The target is the aspartate carbamoyltransferase regulatory chain from Neisseria meningitidis serogroup B.

Target sequence: METPKLSVEAIEKGTVIDHIPAGRGLTILRQFKLLHYGNAVTVGFNLPSKTQGSKDIIKIKGVCLDDKAADRLALFAPEAVVNTIDNFKVVQKRHLNLPDEIAEVFRCPNTNCAGHGEPVKSRFYVKKHNGQTRLKCHYCEKTYSRDSVAEA

Starting nanobody, numbered sequentially along the chain: DVQLVESGGGLVQAGGSLRVSCAASGRTSSIDVMGWFRQAPGKEREFVAAITVSWYLTYYADSVKGRFTISRDSAKNTVYLQMNSLKPEDTAVYYCAAILKGPPVPHNSPSSYNYWGQGTQVTVSS

All structures and binding effects described here are computed rather than measured.

## Variant 1

The binder swaps p.Val33Gln/p.Pro103Ile give a large predicted loss against the starting design, which serves as the reference. In the reference, CDR1 Val33 rests against target Tyr37, and CDR3 Pro103 only grazes target His36. The variant cannot be placed reliably on the target, so its contacts offer no explanation.

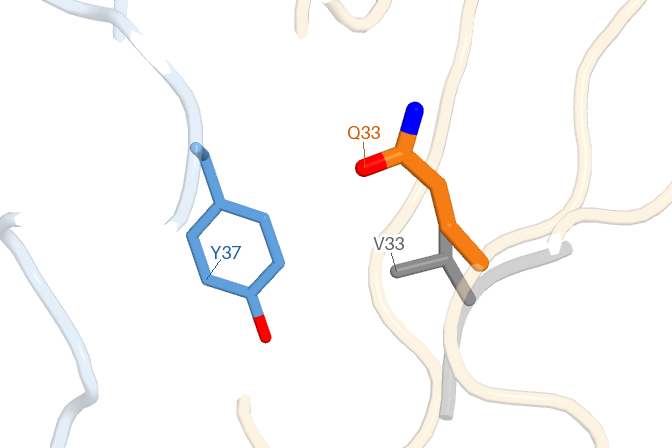
Binder swap p.Val33Gln beside target Tyr37, with the old side chain in gray, the new one in orange and the target in blue. In every panel, a dashed line is a polar contact in that particular model; the text goes by what most predictions agree on, which may be fewer bonds.

## Variant 2

With p.Asp32Asn/p.Gly102Ile, predicted binding is weaker. Asp32 in CDR1 forms a salt bridge with target Lys33 and a hydrogen bond to target Tyr37, whereas the neutral asparagine merely brushes Tyr37. In CDR3, the backbone hydrogen bond from Gly102 to target His36 disappears. Either loss could account for the result, and neither swap is kept.

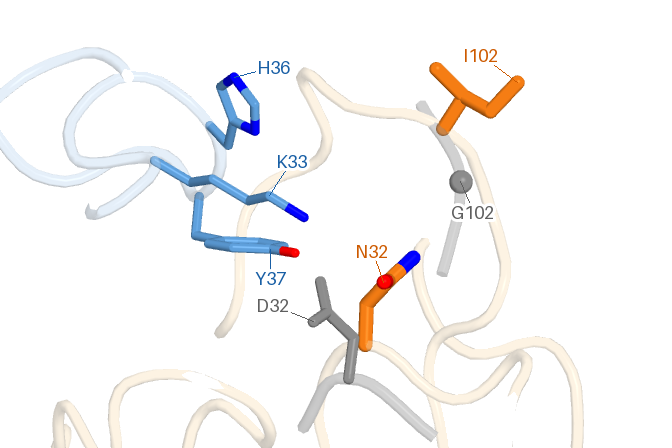
Binder swaps p.Asp32Asn/p.Gly102Ile with target Lys33, His36 and Tyr37.

## Variant 3

The CDR3 pair p.Ile99Leu/p.Pro103Gln leaves predicted binding about the same. Leu99 lacks the contact that isoleucine makes with target Tyr37, and Gln103 stays as peripheral to target His36 as proline. Binder Val105 also loses its packing against Tyr37, while binder Tyr59 gains contact there and may compensate. The reference is unchanged.

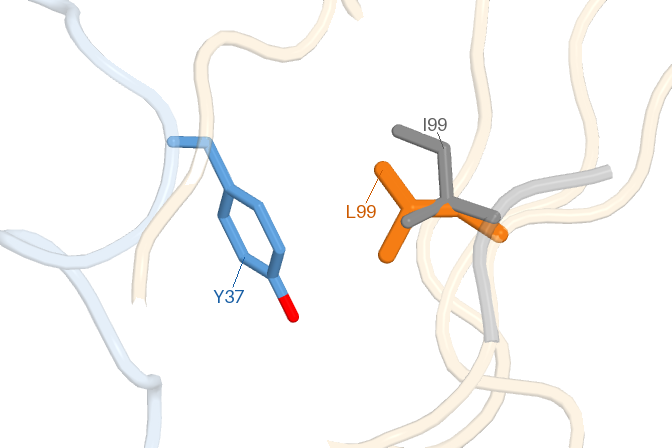
Binder swap p.Ile99Leu next to target Tyr37.

## Variant 4

In CDR2, p.Ser54Thr/p.Thr58Ser is favored by the calculation and becomes the reference. Both positions keep their hydrogen bonds: residue 54 through its backbone to target Arg72, and residue 58 through backbone and hydroxyl to the backbone of target Cys64. Elsewhere, binder Tyr56 now reaches target Ala69, and binder framework Arg72 gains a backbone hydrogen bond with target Lys68. A small adjustment against this target helix may explain the gain, which cannot be assigned to either swap.

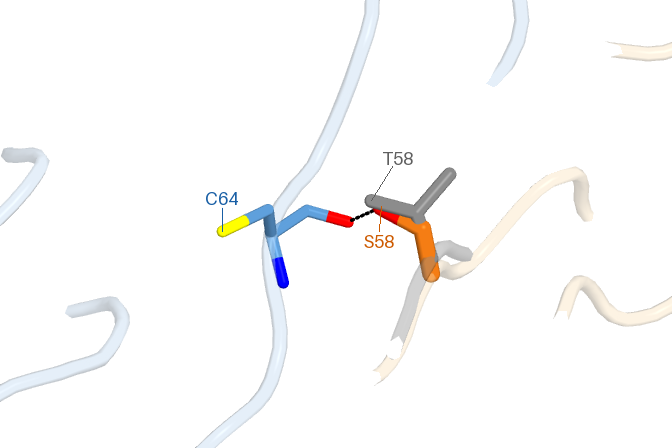
Binder swap p.Thr58Ser alongside target Cys64.

## Variant 5

The swaps p.Thr54Leu/p.Leu57Phe are expected to enhance affinity, and both are carried forward. Leu54 preserves the backbone hydrogen bond to target Arg72 and adds packing against target Glu104 and Val105. Phe57 keeps leucine's contacts with target Phe32, Val63 and Leu65 and extends to Leu34 and Ala69. The aromatic ring plausibly fills this hydrophobic patch more completely, although both CDR2 swaps add contact and either may contribute.

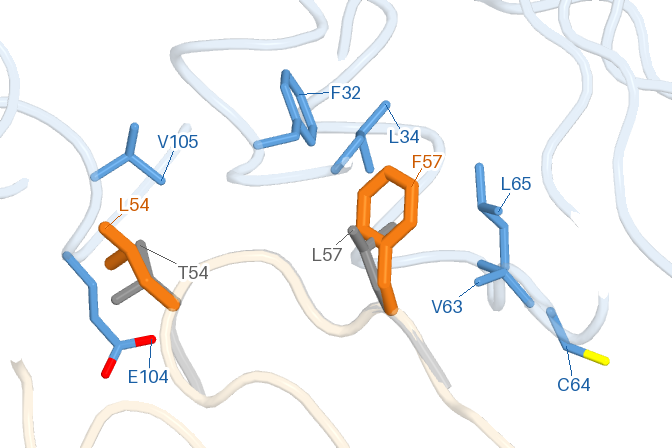
Binder swaps p.Thr54Leu/p.Leu57Phe among target Phe32, Leu34, Val63, Leu65, Glu104 and Val105.

## Variant 6

Predicted binding is much weaker with p.Trp55Leu, which is not kept. Trp55 in CDR2 hydrogen-bonds to the backbone of target Gln31 and lies against target Gln31, Phe32, Arg72, Phe76 and Val105. Leucine retains only Phe32 and Arg72. Hydrophobicity alone appears insufficient at a site that accommodates both the broad indole ring and its NH donor.

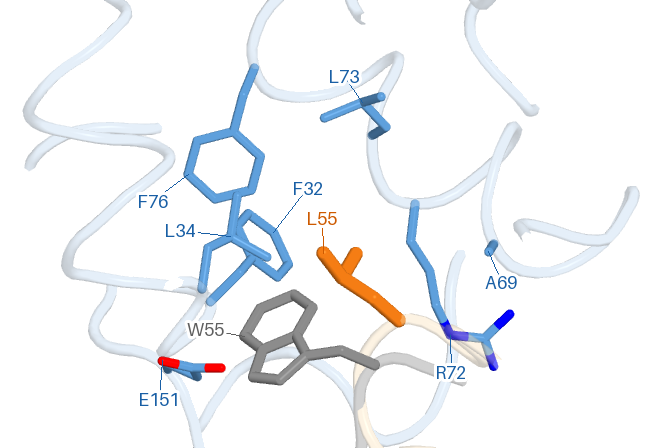
Binder swap p.Trp55Leu with target Phe32, Leu34, Arg72, Leu73 and Phe76.

## Variant 7

The combination p.Ile99Leu/p.Gly102Tyr is strongly disfavored by the calculation, and the reference stands. Neither new CDR3 residue holds a stable contact, so the packing of residue 99 against target Tyr37 and the backbone hydrogen bond to target His36 are lost. Binder Asp32 and Val105 also lose interactions with Tyr37. Because Leu99 is tolerated in variant 3, Tyr102 is the likelier cause, perhaps because the loop needs glycine's small size or flexibility.

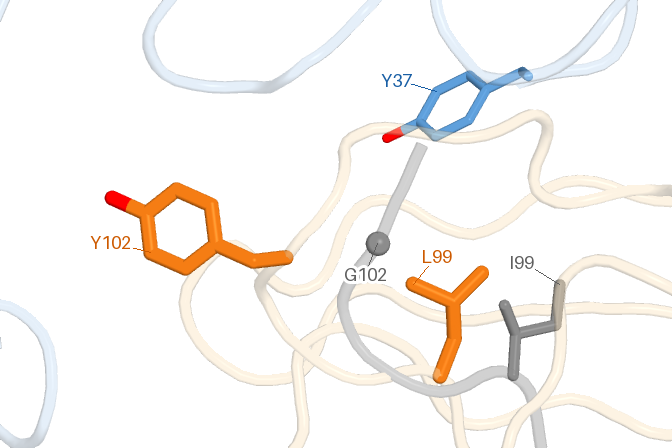
Binder swaps p.Ile99Leu/p.Gly102Tyr near target Tyr37.

## Variant 8

The single swap p.His107Tyr is essentially neutral in the calculation and is not adopted. In the reference, the side chain of CDR3 His107 hydrogen-bonds to target Asn39 and to the backbone of target Tyr37. Tyrosine keeps the main-chain pairing with Tyr37 and replaces the side-chain bonds with packing against the same residues. This seems to offset the losses, which include the contacts of binder Ile99 and Val105 with Tyr37.

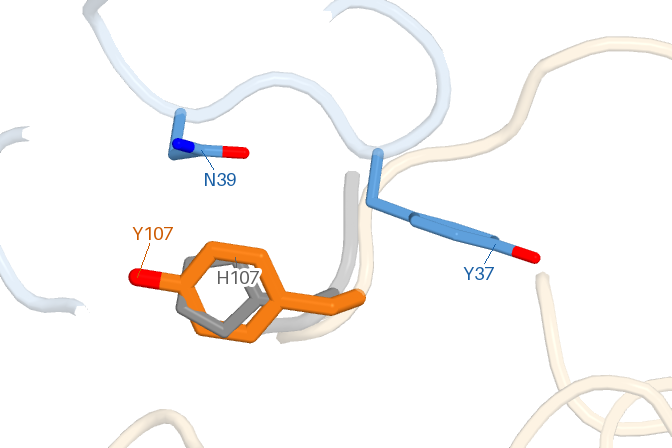
Binder swap p.His107Tyr beside target Tyr37 and Asn39.

## Variant 9

In CDR2, p.Tyr56Thr is predicted to impair binding, so tyrosine stays. Its ring lies along the target helix at Lys68, Ala69 and Arg72. Threonine instead hydrogen-bonds to target Asp66, Arg72 and the Ala69 backbone. Target Glu104 gains a hydrogen bond from binder Ser74 but loses its salt bridge with binder Arg72 and its contact with binder Leu54. The new polar bonds, which carry a desolvation cost, apparently do not repay what is lost.

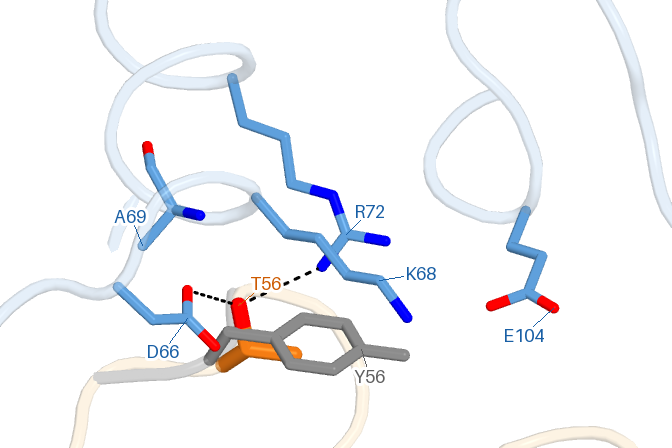
Binder swap p.Tyr56Thr with target Asp66, Lys68, Ala69, Arg72 and Glu104.

## Variant 10

For p.Tyr56Ile/p.Tyr59Trp, the result is a large predicted loss, and both swaps are dropped. Ile56 only skims the helix that tyrosine covers. Trp59 keeps the contacts with target Asn39 and Val63, adding target Tyr37 and a hydrogen bond to Asn39. However, binder Asp32 loses its salt bridge, and binder Leu54 separates from target Glu104 and Val105. Together with variant 9, this suggests that the ring at position 56 helps seat CDR2, although Trp59 may share responsibility.

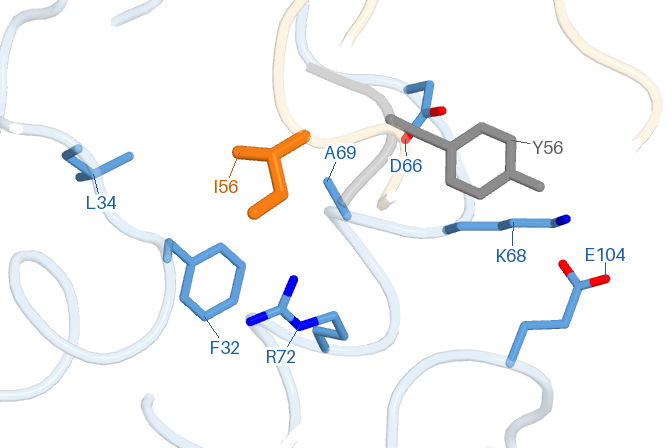
Binder swap p.Tyr56Ile near target Asp66, Lys68, Ala69 and Arg72.

## Variant 11

On its own, p.Val33Thr is expected to reduce affinity sharply and is discarded. Threonine resembles valine in shape but replaces a methyl group with a hydroxyl, and it makes no lasting contact with target Tyr37. Binder Tyr59 picks up Tyr37, but Ile99 lets go of it, and binder Gly102 and Val105 lose their backbone hydrogen bonds to target His36. A nonpolar residue here therefore seems to support the fit of CDR3 as well.

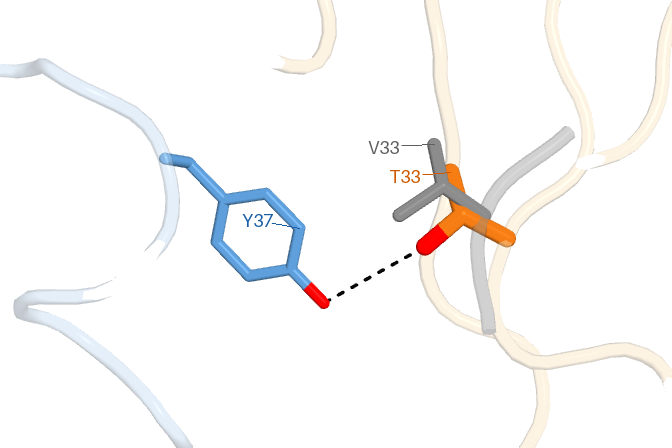
Binder swap p.Val33Thr next to target Tyr37.

## Variant 12

The calculation disfavors p.Tyr59Ile/p.Pro106Gly, leaving the reference in place. Ile59 in CDR2 retains target Val63 but exchanges target Asn39 for Tyr37. Residue 106 in CDR3 has only marginal contact before and after, yet binder Ile99 and Gly102 lose their holds on target Tyr37 and His36, respectively. Replacing rigid proline with glycine may loosen the loop, though that effect cannot be separated from the loss of Tyr59.

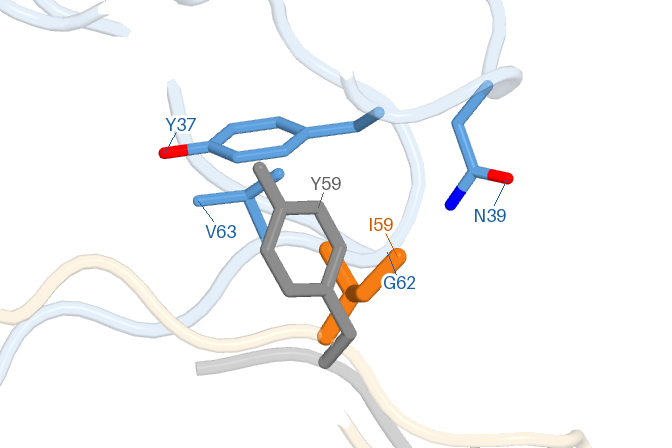
Binder swap p.Tyr59Ile among target Tyr37, Asn39, Gly62 and Val63.

## Variant 13

With p.Ser58Val, predicted binding is about level with the reference, which retains serine. The main-chain pairing with target Cys64 persists, and nonpolar contact with that residue replaces the hydroxyl's hydrogen bond. Binder Tyr56 gains packing and a backbone bond with target Asp66, while framework Tyr60 loses contact with Cys64. The hydroxyl at position 58 thus appears replaceable.

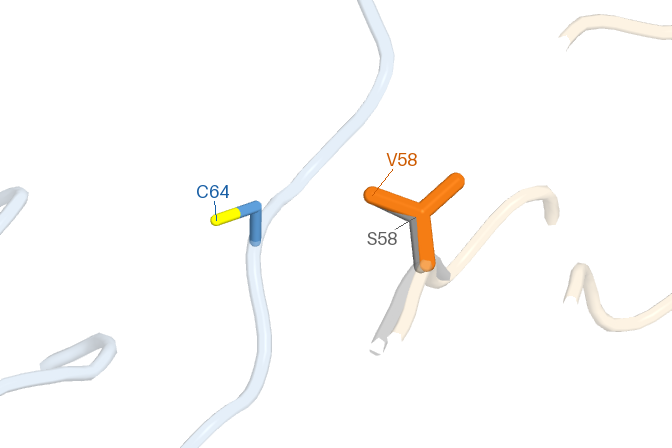
Binder swap p.Ser58Val alongside target Cys64.

## Variant 14

The swap p.Trp55Glu is predicted to impair binding severely and is not retained. Of tryptophan's partners, glutamate keeps only target Phe32, and it forms no salt bridge with nearby target Arg72. The flanking binder residues are also affected: Leu54 loses target Val105, and Tyr56 loses target Arg72. As in variant 6, a smaller side chain probably leaves the site underfilled, here with the likely added cost of a charge among nonpolar groups.

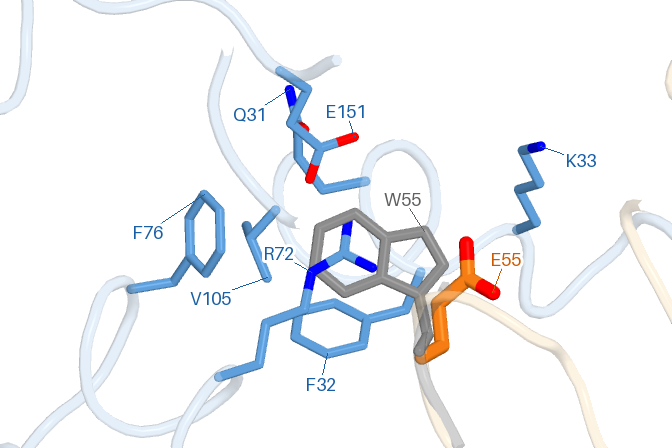
Binder swap p.Trp55Glu with target Gln31, Phe32, Arg72, Phe76 and Val105.

## Variant 15

Introducing p.Ser58Asn/p.Pro104Glu makes predicted binding far weaker, and the reference holds. Asn58 touches target Cys64 but lacks the main-chain hydrogen bond that serine, threonine and valine all maintain. Glu104 in CDR3 still contacts target His36, as proline does, but binder Ile99 and Val105 come away from target Tyr37. Broken backbone pairing in CDR2, a less constrained CDR3, or both could be responsible.

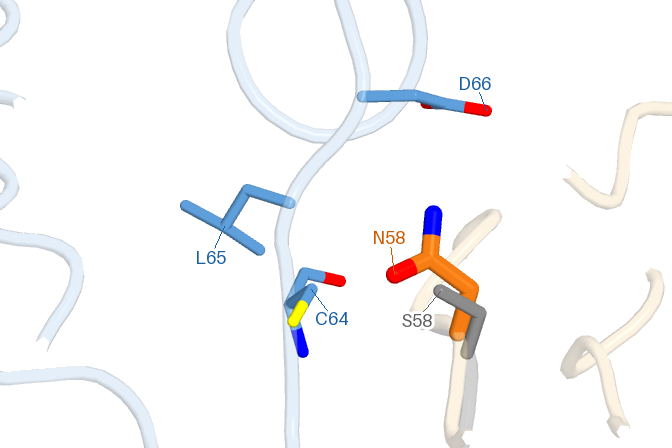
Binder swap p.Ser58Asn beside target Cys64, Leu65 and Asp66.

## Variant 16

The pair p.Phe57Leu/p.Ser58Thr restores the starting residues at these positions and produces a large predicted loss. Leu57 no longer reaches target Leu34 or Ala69, and Thr58 keeps only the main-chain bond to target Cys64. Binder Tyr56, Tyr60 and His107 lose interactions with target Ala69, Cys64 and Asn39, respectively. Since position 58 tolerates the similarly shaped valine, removal of the phenyl ring is the more probable cause. Phe57 and Ser58 remain.

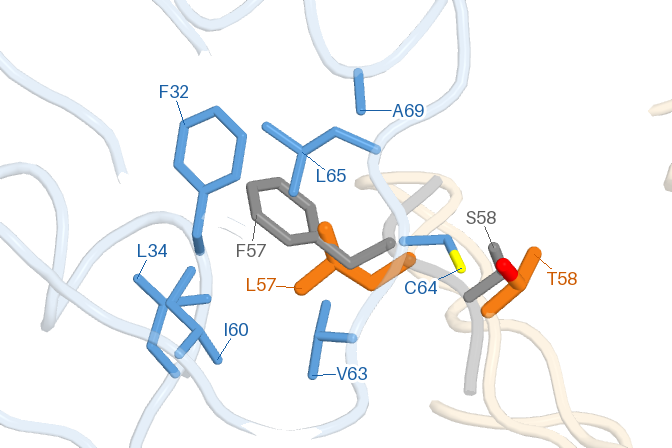
Binder swaps p.Phe57Leu/p.Ser58Thr among target Phe32, Leu34, Val63, Cys64, Leu65 and Ala69.

## Variant 17

Together, p.Tyr59Ala/p.His107Ser are expected to reduce affinity and are set aside. Ala59 gives up target Asn39 and Val63 for Tyr37, and Ser107 hydrogen-bonds to target His36 in place of Tyr37 and Asn39. Although the backbone of binder Phe57 gains a bond to Tyr37, binder Asp32, Val33 and Ile99 all lose interactions with it. The smaller side chains appear to let the binder resettle less snugly around this tyrosine.

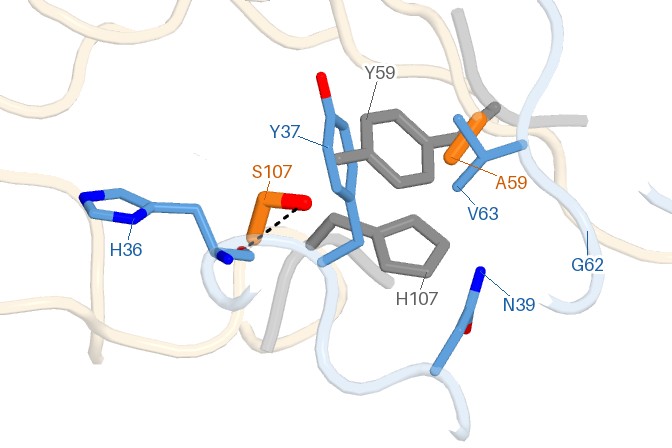
Binder swaps p.Tyr59Ala/p.His107Ser with target His36, Tyr37, Asn39 and Val63.

## Variant 18

The CDR2 swap p.Thr52Ile yields a predicted gain and enters the reference. Both side chains sit against target Tyr37, and binder Asp32 now adds packing against target Lys33. The contacts change too little to explain the result fully, but a larger, wholly nonpolar side chain may better complement the tyrosine ring.

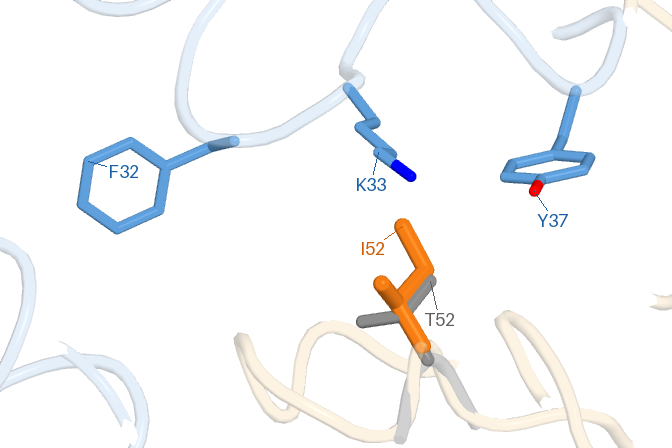
Binder swap p.Thr52Ile near target Phe32, Lys33 and Tyr37.

## Final design and target preferences

Variant 18 is the best design overall. It carries p.Thr52Ile/p.Ser54Leu/p.Leu57Phe/p.Thr58Ser, all in CDR2, and its predicted binding is much stronger than that of the starting nanobody, with a confidently modelled interface.

Final sequence: DVQLVESGGGLVQAGGSLRVSCAASGRTSSIDVMGWFRQAPGKEREFVAAIIVLWYFSYYADSVKGRFTISRDSAKNTVYLQMNSLKPEDTAVYYCAAILKGPPVPHNSPSSYNYWGQGTQVTVSS

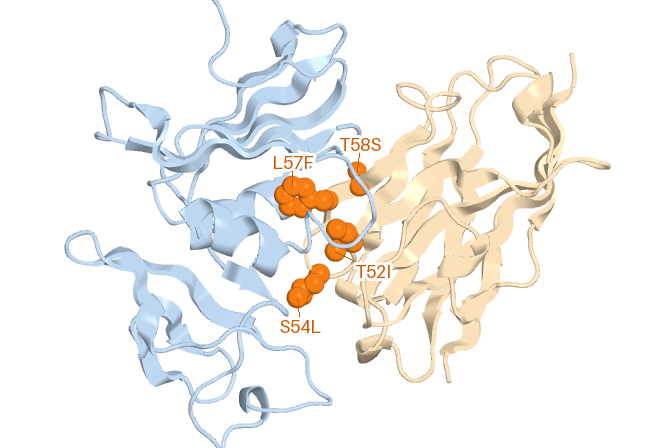
The final complex, with the target in pale blue, the binder in pale orange and the side chains that differ from the start as orange spheres.

The predictions favor a binder that presents large hydrophobic side chains from CDR2. Trp55 spans target Gln31, Phe32, Arg72 and Phe76, Tyr56 covers the helix at target Lys68 and Ala69, and Phe57 fills the patch around target Leu34, Val63 and Leu65. Leu54 extends this surface, although its contribution is not isolated. Position 58 suits a small residue, polar or not, that preserves backbone pairing with target Cys64.

Around target Tyr37, the calculation favors nonpolar binder residues, notably Val33 and Ile52, with Asp32 providing a hydrogen bond and a salt bridge to target Lys33. CDR3 holds target His36 and Tyr37 largely through the backbone of Gly102, Val105 and residue 107, where histidine and tyrosine fare alike.

The predictions argue most directly against removing the aromatic rings at binder positions 55 and 56 or making position 33 polar. On the less certain evidence of paired swaps, they also disfavor shrinking Phe57 or Tyr59, neutralizing Asp32, enlarging Gly102, and replacing Pro104 or Pro106.